# Substitutions in a nanobody directed at a Pseudomonadota thioesterase

Target thioesterase: MYPFVRAGRVFFRALTTRLDPALRSSQVVMRVWPNDLDTNAHMNNGRYLTLMDLGRFDLMTQCGLVSTVLKNKWVPVAGGVMVRFDRPLHAFEKIALDSRIIGWDEKWLYFRHDILTDSKRAARATARGLFKTRGRSVATEEILGAINYQGPILHPPKSVRLWMQADQLMQSEQAVDEV

Starting nanobody (VHH, numbered sequentially): QVQLVESGGGLVQAGGSLRLSCAASGNLADFRVVGWYRQTPGSQRELVATIPLADGIPAGNTNYVDSVKGRFTISGDNAKNTVYLQMSSLKPEDTAVYYCNLVEYNAATGRISGYWGQGTQVTVSS

In silico complex, binder last:
Amino acid sequence: MYPFVRAGRVFFRALTTRLDPALRSSQVVMRVWPNDLDTNAHMNNGRYLTLMDLGRFDLMTQCGLVSTVLKNKWVPVAGGVMVRFDRPLHAFEKIALDSRIIGWDEKWLYFRHDILTDSKRAARATARGLFKTRGRSVATEEILGAINYQGPILHPPKSVRLWMQADQLMQSEQAVDEV
Amino acid sequence: QVQLVESGGGLVQAGGSLRLSCAASGNLADFRVVGWYRQTPGSQRELVATIPLADGIPAGNTNYVDSVKGRFTISGDNAKNTVYLQMSSLKPEDTAVYYCNLVEYNAATGRISGYWGQGTQVTVSS
């Protein structure tokens, strides 16, 4: 009798997808200014990365991490970024930067950044980040606990898993002088 | 380095309105998010609303906790380095101490710094 009730509860929870209000997206709207441009009158590639930093910073505040980060002196670390440029941005264009968490493993949070103009995508990035404190990395479980996350584990999408495999292979190649 | 001064709290009847102000002074970073939090005795501080600022200009969408959506509006006045919380259709459950929070990101160092105001009491009578 008792095992069947317990099994039913576990099975029901595994079948449902829960929207967790602790996971928020960030949208930052701004305008491209002339000092953001390169010599070809296109937005500087480094400026895209700077905007994505702002997006992740805003996302951190939207997810309710502020007090934890300040109290525990967590320092954000960007661990890598993969950027796709779909179209150029020009002076005075109005853009929206959309940022969201798309998954995690034990070590890294993974982020998606989309830069949009007139609802068309100008750039897309996948980034990974973590926090450090007192000489250690903060595990993702700690971060999820700090925002009281109650939802399912978001596994990194296939594009991220392939990216991480390529990254691991690249590190191994550097460790072996084959040339 | 950064000081925050809240004002605009007080006693108001249910259904009434108040406007809270948070004036920031000192050396402000280019990237910052200003937020309003509230706290009742015996409870944790609750986020109410946020507004992101880049280069001193409102840089995107505001965010609100569900319980205040449609009733509260956060906005900024860049010339005065001041952020406002317009509270309308106030309810007794909105009674709390309201705190201004400013969090800034230094792009050159990667450092996050945060500041709190002293709080302003809002009391909504039934």
């Amino acid at each position: 009798m008792y095992p069947f009730v317990r099994a039913g509860r576990v099975f029901f929870r595994a079948l449902t997808t829960r929207l967790d209000p602790a996971l928020r997206s960030s949208q930052v709207v701004m305008r491209v200014w002339p000092n953001d441009l390169d010599t070809n009158a296109h937005m500087n590639n480094g400026r895209y990365l700077t905007l994505m930093d702002l997006g992740r910073f805003d996302l951190m505040t939207q997810c309710g991490l502020v007090s934890t980060v300040l109290k525990n002196k967590w320092v954000p670390v960007a661990g890598g970024v993969m950027v796709r440029f779909d179209r150029p941005l020009h002076a005075f264009e109005k853009i929206a930067l959309d940022s969201r968490i798309i998954g995690w493993d034990e070590k890294w949070l993974y982020f998606r950044h989309d830069i949009l103009t007139d609802s068309k995508r100008a750039a897309r990035a996948t980034a990974r980040g973590l926090f450090k404190t007192r000489g250690r990395s903060v595990a993702t479980e700690e971060i999820l606990g700090a925002i009281n996350y109650q939802g399912p584990i978001l596994h990194p999408p296939k594009s991220v898993r392939l990216w991480m495999q390529a990254d691991q292979l690249m590190q191994s190649e550097q460790a072996v002088d084959e040339v | 380095q950064v000081q925050l001064v809240e004002s605009g709290g007080g006693l108001v009847q249910a259904g009434g309105s108040l406007r809270l102000s948070c004036a920031a002074s000192g050396n402000l970073a280019d990237f910052r998010v200003v937020g309003w939090y509230r706290q009742t005795p015996g409870s944790q501080r609750e986020l109410v609303a946020t507004i992101p600022l880049a280069d001193g200009i409102p840089a995107g969408n505001t965010n609100y906790v569900d319980s205040v959506k449609g009733r509260f509006t956060i906005s900024g006045d860049n010339a005065k380095n001041t952020v406002y919380l317009q509270m309308s259709s106030l309810k007794p459950e909105d009674t709390a101490v309201y705190y201004c929070n400013l969090v800034e990101y230094n792009a050159a160092t990667g450092r996050i710094s945060g500041y709190w105001g002293q709080g302003t009491q809002v009391t909504v009578s039934s």

All structures and binding outcomes here are computed predictions, not experimental measurements.

## Val33→Ile, Pro52→Ala and Ala54→Leu

The starting nanobody is the first reference. Its Val33 (CDR1) rests against target Phe57 and Thr61, while Pro52 and Ala54 (CDR2) graze target Asp58 and Leu54, respectively. Predicted binding is essentially unchanged, so the reference stands. Ile33 adds target Asp58 and the new leucine meets target Leu54, but Ala52 loses contact, so gains and losses may cancel.

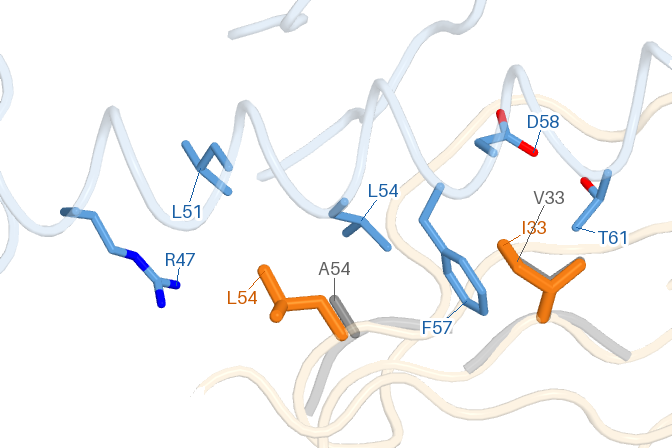
Val33→Ile and Ala54→Leu, with old side chains in gray, new ones in orange, and target residues including Leu54, Phe57 and Asp58 in blue. Only one of the repeated predictions is pictured each time, with dashes for its possible hydrogen bonds; the text goes by what most predictions agree on, which may be fewer bonds.

## Leu28→Ile and Phe31→Ile

In CDR1, Leu28 makes no lasting contact, whereas Phe31 lies against Thr50 and Leu54 on a target helix. The variant is predicted to diminish binding sharply. It cannot be placed reliably on the target, so contacts do not show which substitution is responsible.

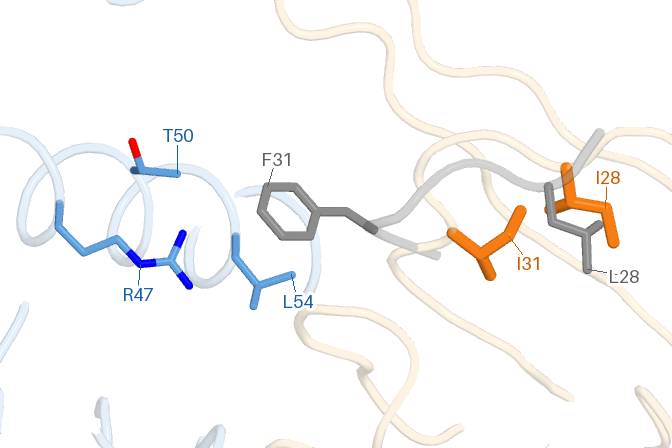
Leu28→Ile and Phe31→Ile, overlaid on the reference pose near target Arg47, Thr50 and Leu54.

## Ala59→Leu and Glu104→Phe

Ala59 (CDR2) shares a backbone hydrogen bond with Val29 on a target strand, and Glu104 (CDR3) brushes target Phe57. These substitutions are predicted to diminish binding. The pose moves, the hydrogen bond disappears, Phe104 finds no stable partner and binder Phe31 leaves target Thr50. The bulkier leucine may fit poorly beside the strand.

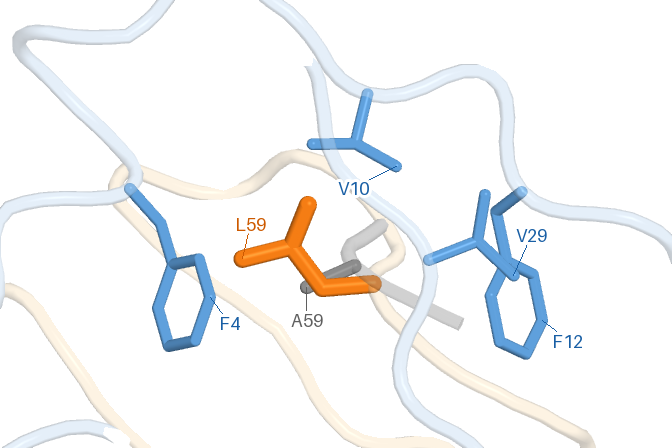
Ala59→Leu with target Phe4, Val10, Phe12 and Val29, the old binder overlaid on the new pose.

## Pro58→Ala, Val103→Leu and Gly110→Asn

Pro58 (CDR2) grazes target Val29. In CDR3, Val103 contacts target Phe57 and Val66, and Gly110 skims target Pro76. Modelled binding holds level, and the reference is retained. Ala58 and Asn110 hydrogen-bond to the target backbone at Val29 and Pro76, while Leu103 adds target Met60 and Leu70. Why these extra contacts bring no benefit is unclear.

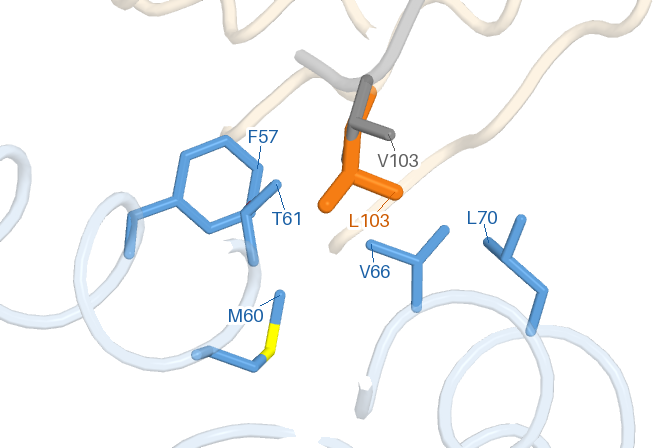
Val103→Leu among target Phe57, Met60, Val66 and Leu70.

## Phe31→Tyr, Glu104→Asp and Tyr105→Trp

Binder Phe31 contacts target Thr50 and Leu54, Glu104 brushes target Phe57, and Tyr105 (CDR3) lies against target Asp53 and Phe57. Diminished binding is predicted. No dependable pose emerges, though the enlarged aromatic side chains might crowd the helix.

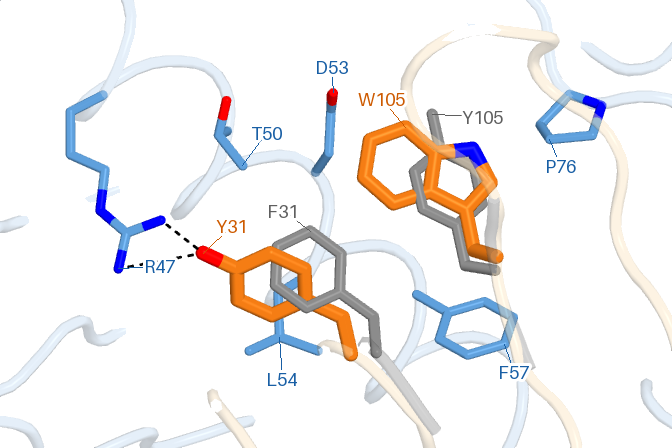
Phe31→Tyr and Tyr105→Trp with target Thr50, Asp53, Leu54 and Phe57.

## Thr50→Ser, Asn101→Trp and Tyr105→Val

Binder Thr50 (CDR2) just reaches target Gln62, Asn101 (CDR3) has no consistent partner, and Tyr105 covers target Asp53 and Phe57. Together the substitutions are predicted to diminish binding greatly. The pose is too uncertain to interpret, but removing the tyrosine ring and inserting a bulky tryptophan are both plausible causes.

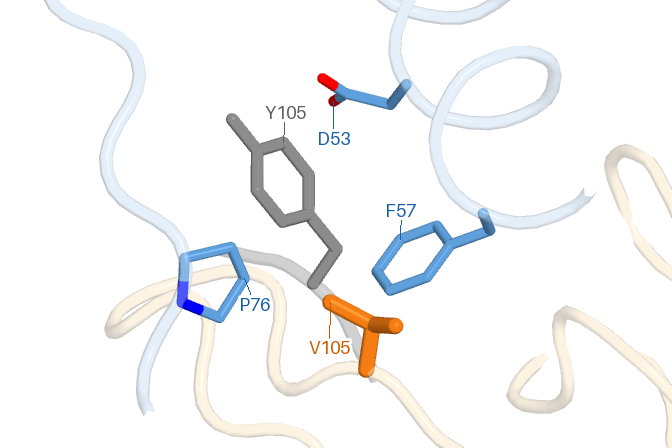
Tyr105→Val with target Asp53, Phe57 and Pro76.

## Phe31→Ile and Pro52→Leu

Binder Phe31 sits on target Thr50 and Leu54, while Pro52 hardly reaches target Asp58. This pair is predicted to boost binding greatly, and the variant becomes the reference.

In a shifted pose, Ile31 contacts target Asp53, Leu54 and Phe57, and Leu52 contacts target Leu54, Phe57 and Asp58. Binder Ala59 loses its hydrogen bond to the strand, while framework Asn61 gains one to target Asp58. The aliphatic side chains probably bury the helix's hydrophobic face more fully. Since Ile31 fares poorly alongside Leu28→Ile, any benefit from it appears to depend on context.

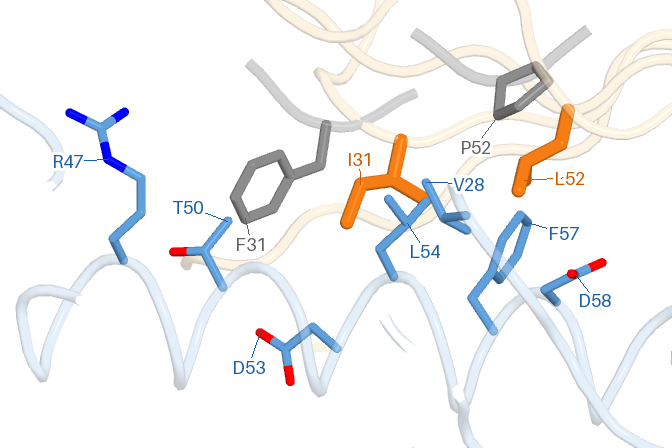
Phe31→Ile and Pro52→Leu beside target Asp53, Leu54, Phe57 and Asp58.

## Ile31→Val and Ala107→Leu

In the new reference, Ile31 spans target Asp53, Leu54 and Phe57, and Ala107 (CDR3) grazes target Asp53. The variant is predicted to diminish binding. Val31 keeps only Phe57, Leu107 makes glancing contacts, and binder Leu52 slips off target Phe57 and Asp58. Valine may be too short to hold the arrangement.

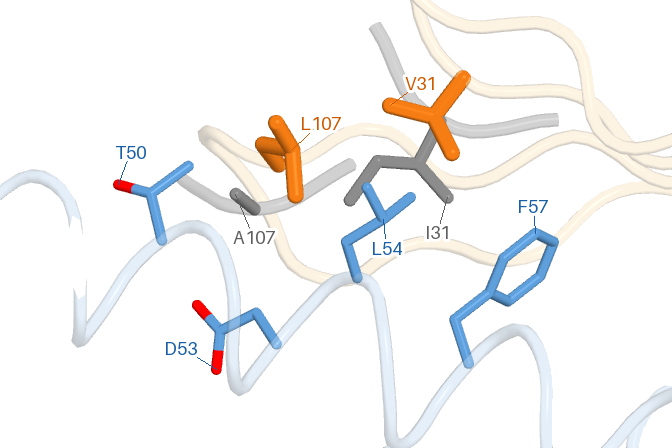
Ile31→Val and Ala107→Leu near target Thr50, Asp53, Leu54 and Phe57.

## Ile31→Tyr and Arg32→Gln

Binder Ile31 contacts target Asp53, Leu54 and Phe57, and its CDR1 neighbor Arg32 lightly touches the same phenylalanine. Predicted binding is severely diminished. Gln32 remains peripheral, Tyr31 settles on target Thr50 and Leu54 as the original phenylalanine does, and binder Leu52 loses target Leu54 and Phe57. The large ring may prevent positions 31 and 52 from engaging the helix together.

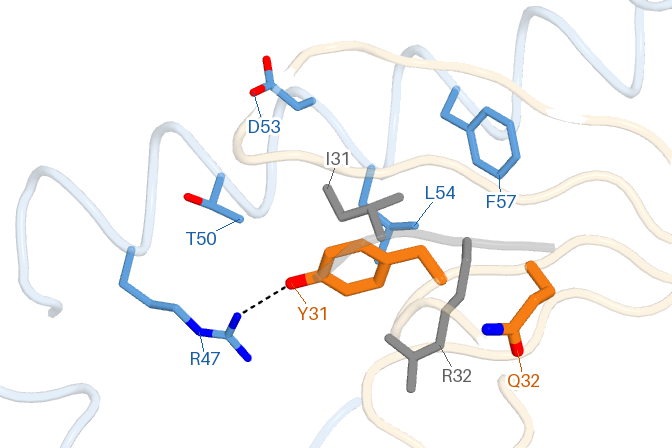
Ile31→Tyr and Arg32→Gln near target Thr50, Leu54 and Phe57.

## Arg32→Glu and Leu52→Ile

Binder Arg32 skims target Phe57, while Leu52 rests on target Leu54, Phe57 and Asp58. The substitutions are predicted to diminish binding steeply. Glu32 loses contact, Ile52 misses Phe57, and binder Ile31 leaves target Asp53. Branching nearer the backbone may spoil the fit at 52, and glutamate may be unfavorable near this helix's aspartates.

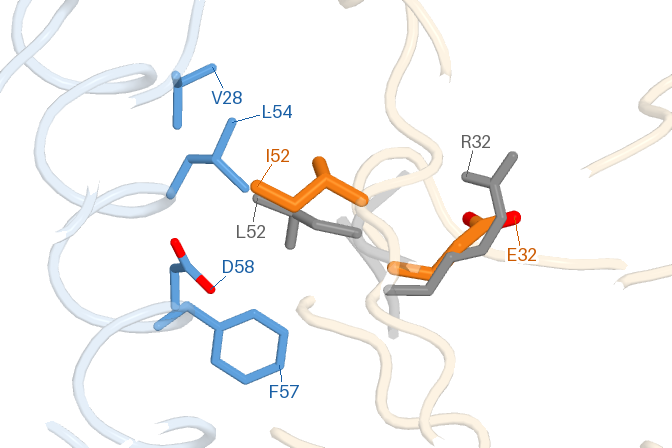
Arg32→Glu and Leu52→Ile with target Val28, Leu54, Phe57 and Asp58.

## Tyr105→Asn and Ser113→Leu

In CDR3, Tyr105 now contacts target Asp53, Phe57 and Pro76, and Ser113 grazes target Leu70. The prediction is diminished binding. Asn105 retains only Phe57, and Leu113 remains marginal, suggesting that a small amide cannot replace the ring's broad surface.

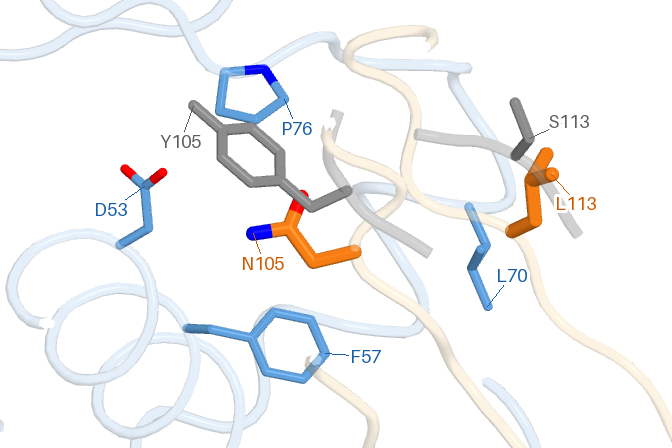
Tyr105→Asn and Ser113→Leu with target Asp53, Phe57, Leu70 and Pro76.

## Pro58→Phe, Tyr105→Arg and Thr109→Val

Binder Pro58 lies on target Met30, Tyr105 meets target Asp53, Phe57 and Pro76, and Thr109 (CDR3) has no stable contact. This combination is predicted to diminish binding. Arg105 forms a salt bridge with Asp53 and a hydrogen bond to the Pro76 backbone, but Phe58 disengages and binder Ile31 loses its hold on the helix. The lost packing probably outweighs the polar gains.

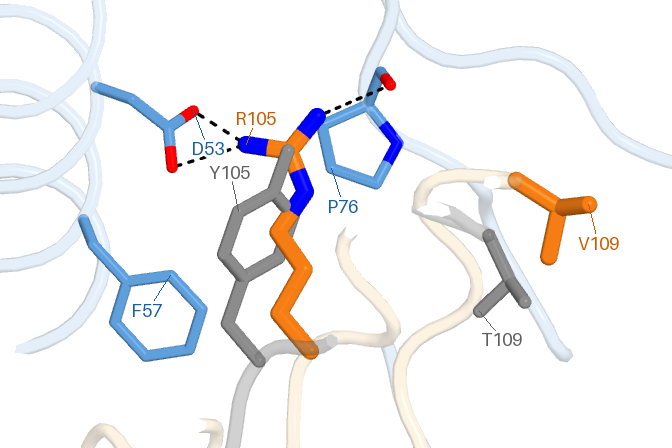
Tyr105→Arg and Thr109→Val with target Asp53, Phe57 and Pro76.

## Pro58→Tyr, Ile112→Val and Gly114→Arg

Binder Pro58 contacts target Met30. In CDR3, Ile112 nestles among target Met60, Val69 and Pro76, and Gly114 brushes target Leu70. Modelled binding is diminished. Val112 and Arg114 both settle against Leu70, but Tyr58 gives up Met30. Both aromatic replacements at 58 lose this contact, so compact proline may fit better.

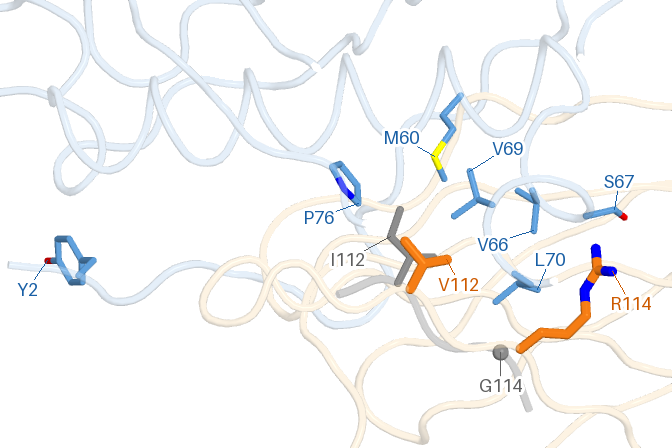
Ile112→Val and Gly114→Arg near target Met60, Val69, Leu70 and Pro76.

## Ile31→Phe and Ala107→Phe

Binder Ile31 lies across target Asp53, Leu54 and Phe57, with Ala107 at the edge of that aspartate. The phenylalanines are predicted to diminish binding. Phe31 keeps these partners and adds target Thr50, while Phe107 meets target Thr50 and Asp53, so the contacts leave the decline unexplained.

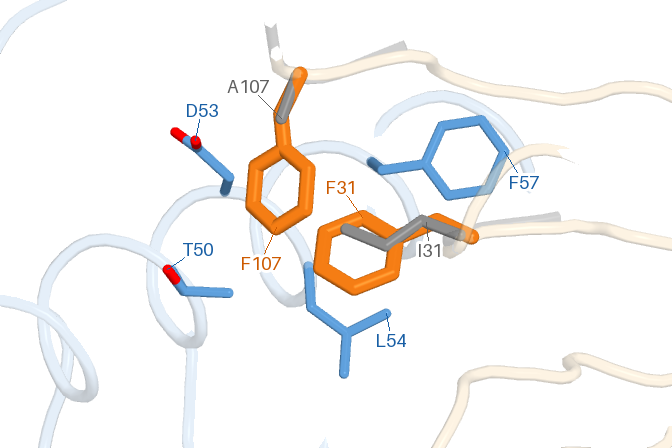
Ile31→Phe and Ala107→Phe beside target Thr50, Asp53, Leu54 and Phe57.

## Leu52→Arg, Asp55→Glu and Val103→Tyr

Binder Leu52 contacts target Leu54, Phe57 and Asp58, Asp55 (CDR2) has no regular partner, and Val103 touches target Phe57 and Val66. The variant is predicted to boost binding and becomes the reference.

Arg52 forms a salt bridge with target Asp58 and hydrogen-bonds to the backbone of target Gln27. Glu55 makes a backbone hydrogen bond to target Arg47, and Tyr103 extends to target Thr61 and Leu70. As the pose adjusts, binder Ile57 covers target Leu54. Charge pairing and wider hydrophobic burial could both contribute, but no substitution is tested alone.

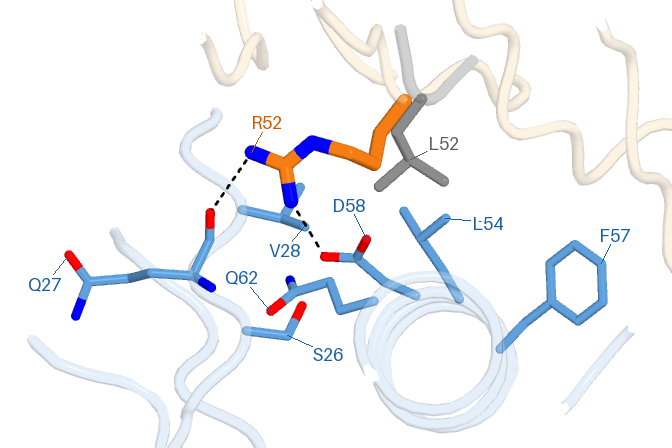
Leu52→Arg among target Gln27, Val28, Leu54, Phe57 and Asp58.

## Tyr103→Met and Ile112→Met

Binder Tyr103 covers target Phe57, Thr61, Val66 and Leu70, while Ile112 meets target Phe57, Met60, Val69, Leu70 and Pro76. The methionines are predicted to diminish binding sharply. Met103 loses Thr61, Met112 loses Val69 and Leu70, and binder Ile31 and Arg52 also shed contacts. Flexible chains may brace this patch less well than a ring and a branched side chain.

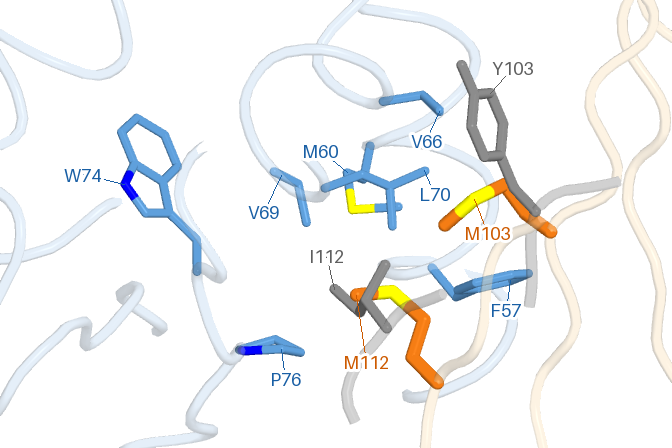
Tyr103→Met and Ile112→Met among target Phe57, Met60, Val66, Val69 and Leu70.

## The resulting design: Phe31→Ile, Pro52→Arg, Asp55→Glu and Val103→Tyr

The best design overall carries these substitutions, which together are predicted to boost binding greatly over the starting nanobody. Its interface is modelled with confidence.

Final sequence: QVQLVESGGGLVQAGGSLRLSCAASGNLADIRVVGWYRQTPGSQRELVATIRLAEGIPAGNTNYVDSVKGRFTISGDNAKNTVYLQMSSLKPEDTAVYYCNLYEYNAATGRISGYWGQGTQVTVSS

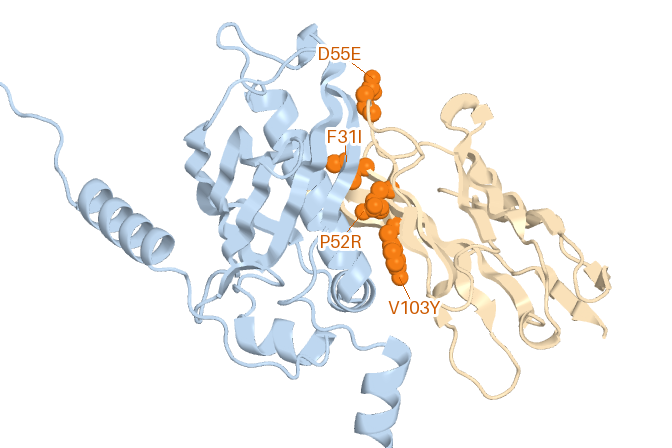
The final complex, with the target in pale blue, the binder in pale orange and side chains that differ from the start as orange spheres.

## What the predictions favor

The predictions favor close hydrophobic coverage of the target's helical surface around Phe57. In CDR1, isoleucine at 31 spans target Asp53, Leu54 and Phe57, supported by binder Val33. In CDR3, tyrosines at 103 and 105 flank target Phe57, while branched Ile112 reaches target Met60, Val69, Leu70 and Pro76.

In CDR2, position 52 suits leucine for packing or, in the best combination, arginine paired with target Asp58. Binder Ile57, Pro58 and framework Asn61 engage the target strand from Val28 to Met30, and the binder backbone at 55 and 56 hydrogen-bonds to target Arg47.

The predictions disfavor valine or aromatics in place of binder Ile31, aromatics at 58, replacement of Tyr105, paired methionines at 103 and 112, and Glu32 combined with Ile52. Because every variant combines substitutions, these preferences are inferences. Added contacts alone do not assure better predicted binding, especially when they displace existing packing on the helix.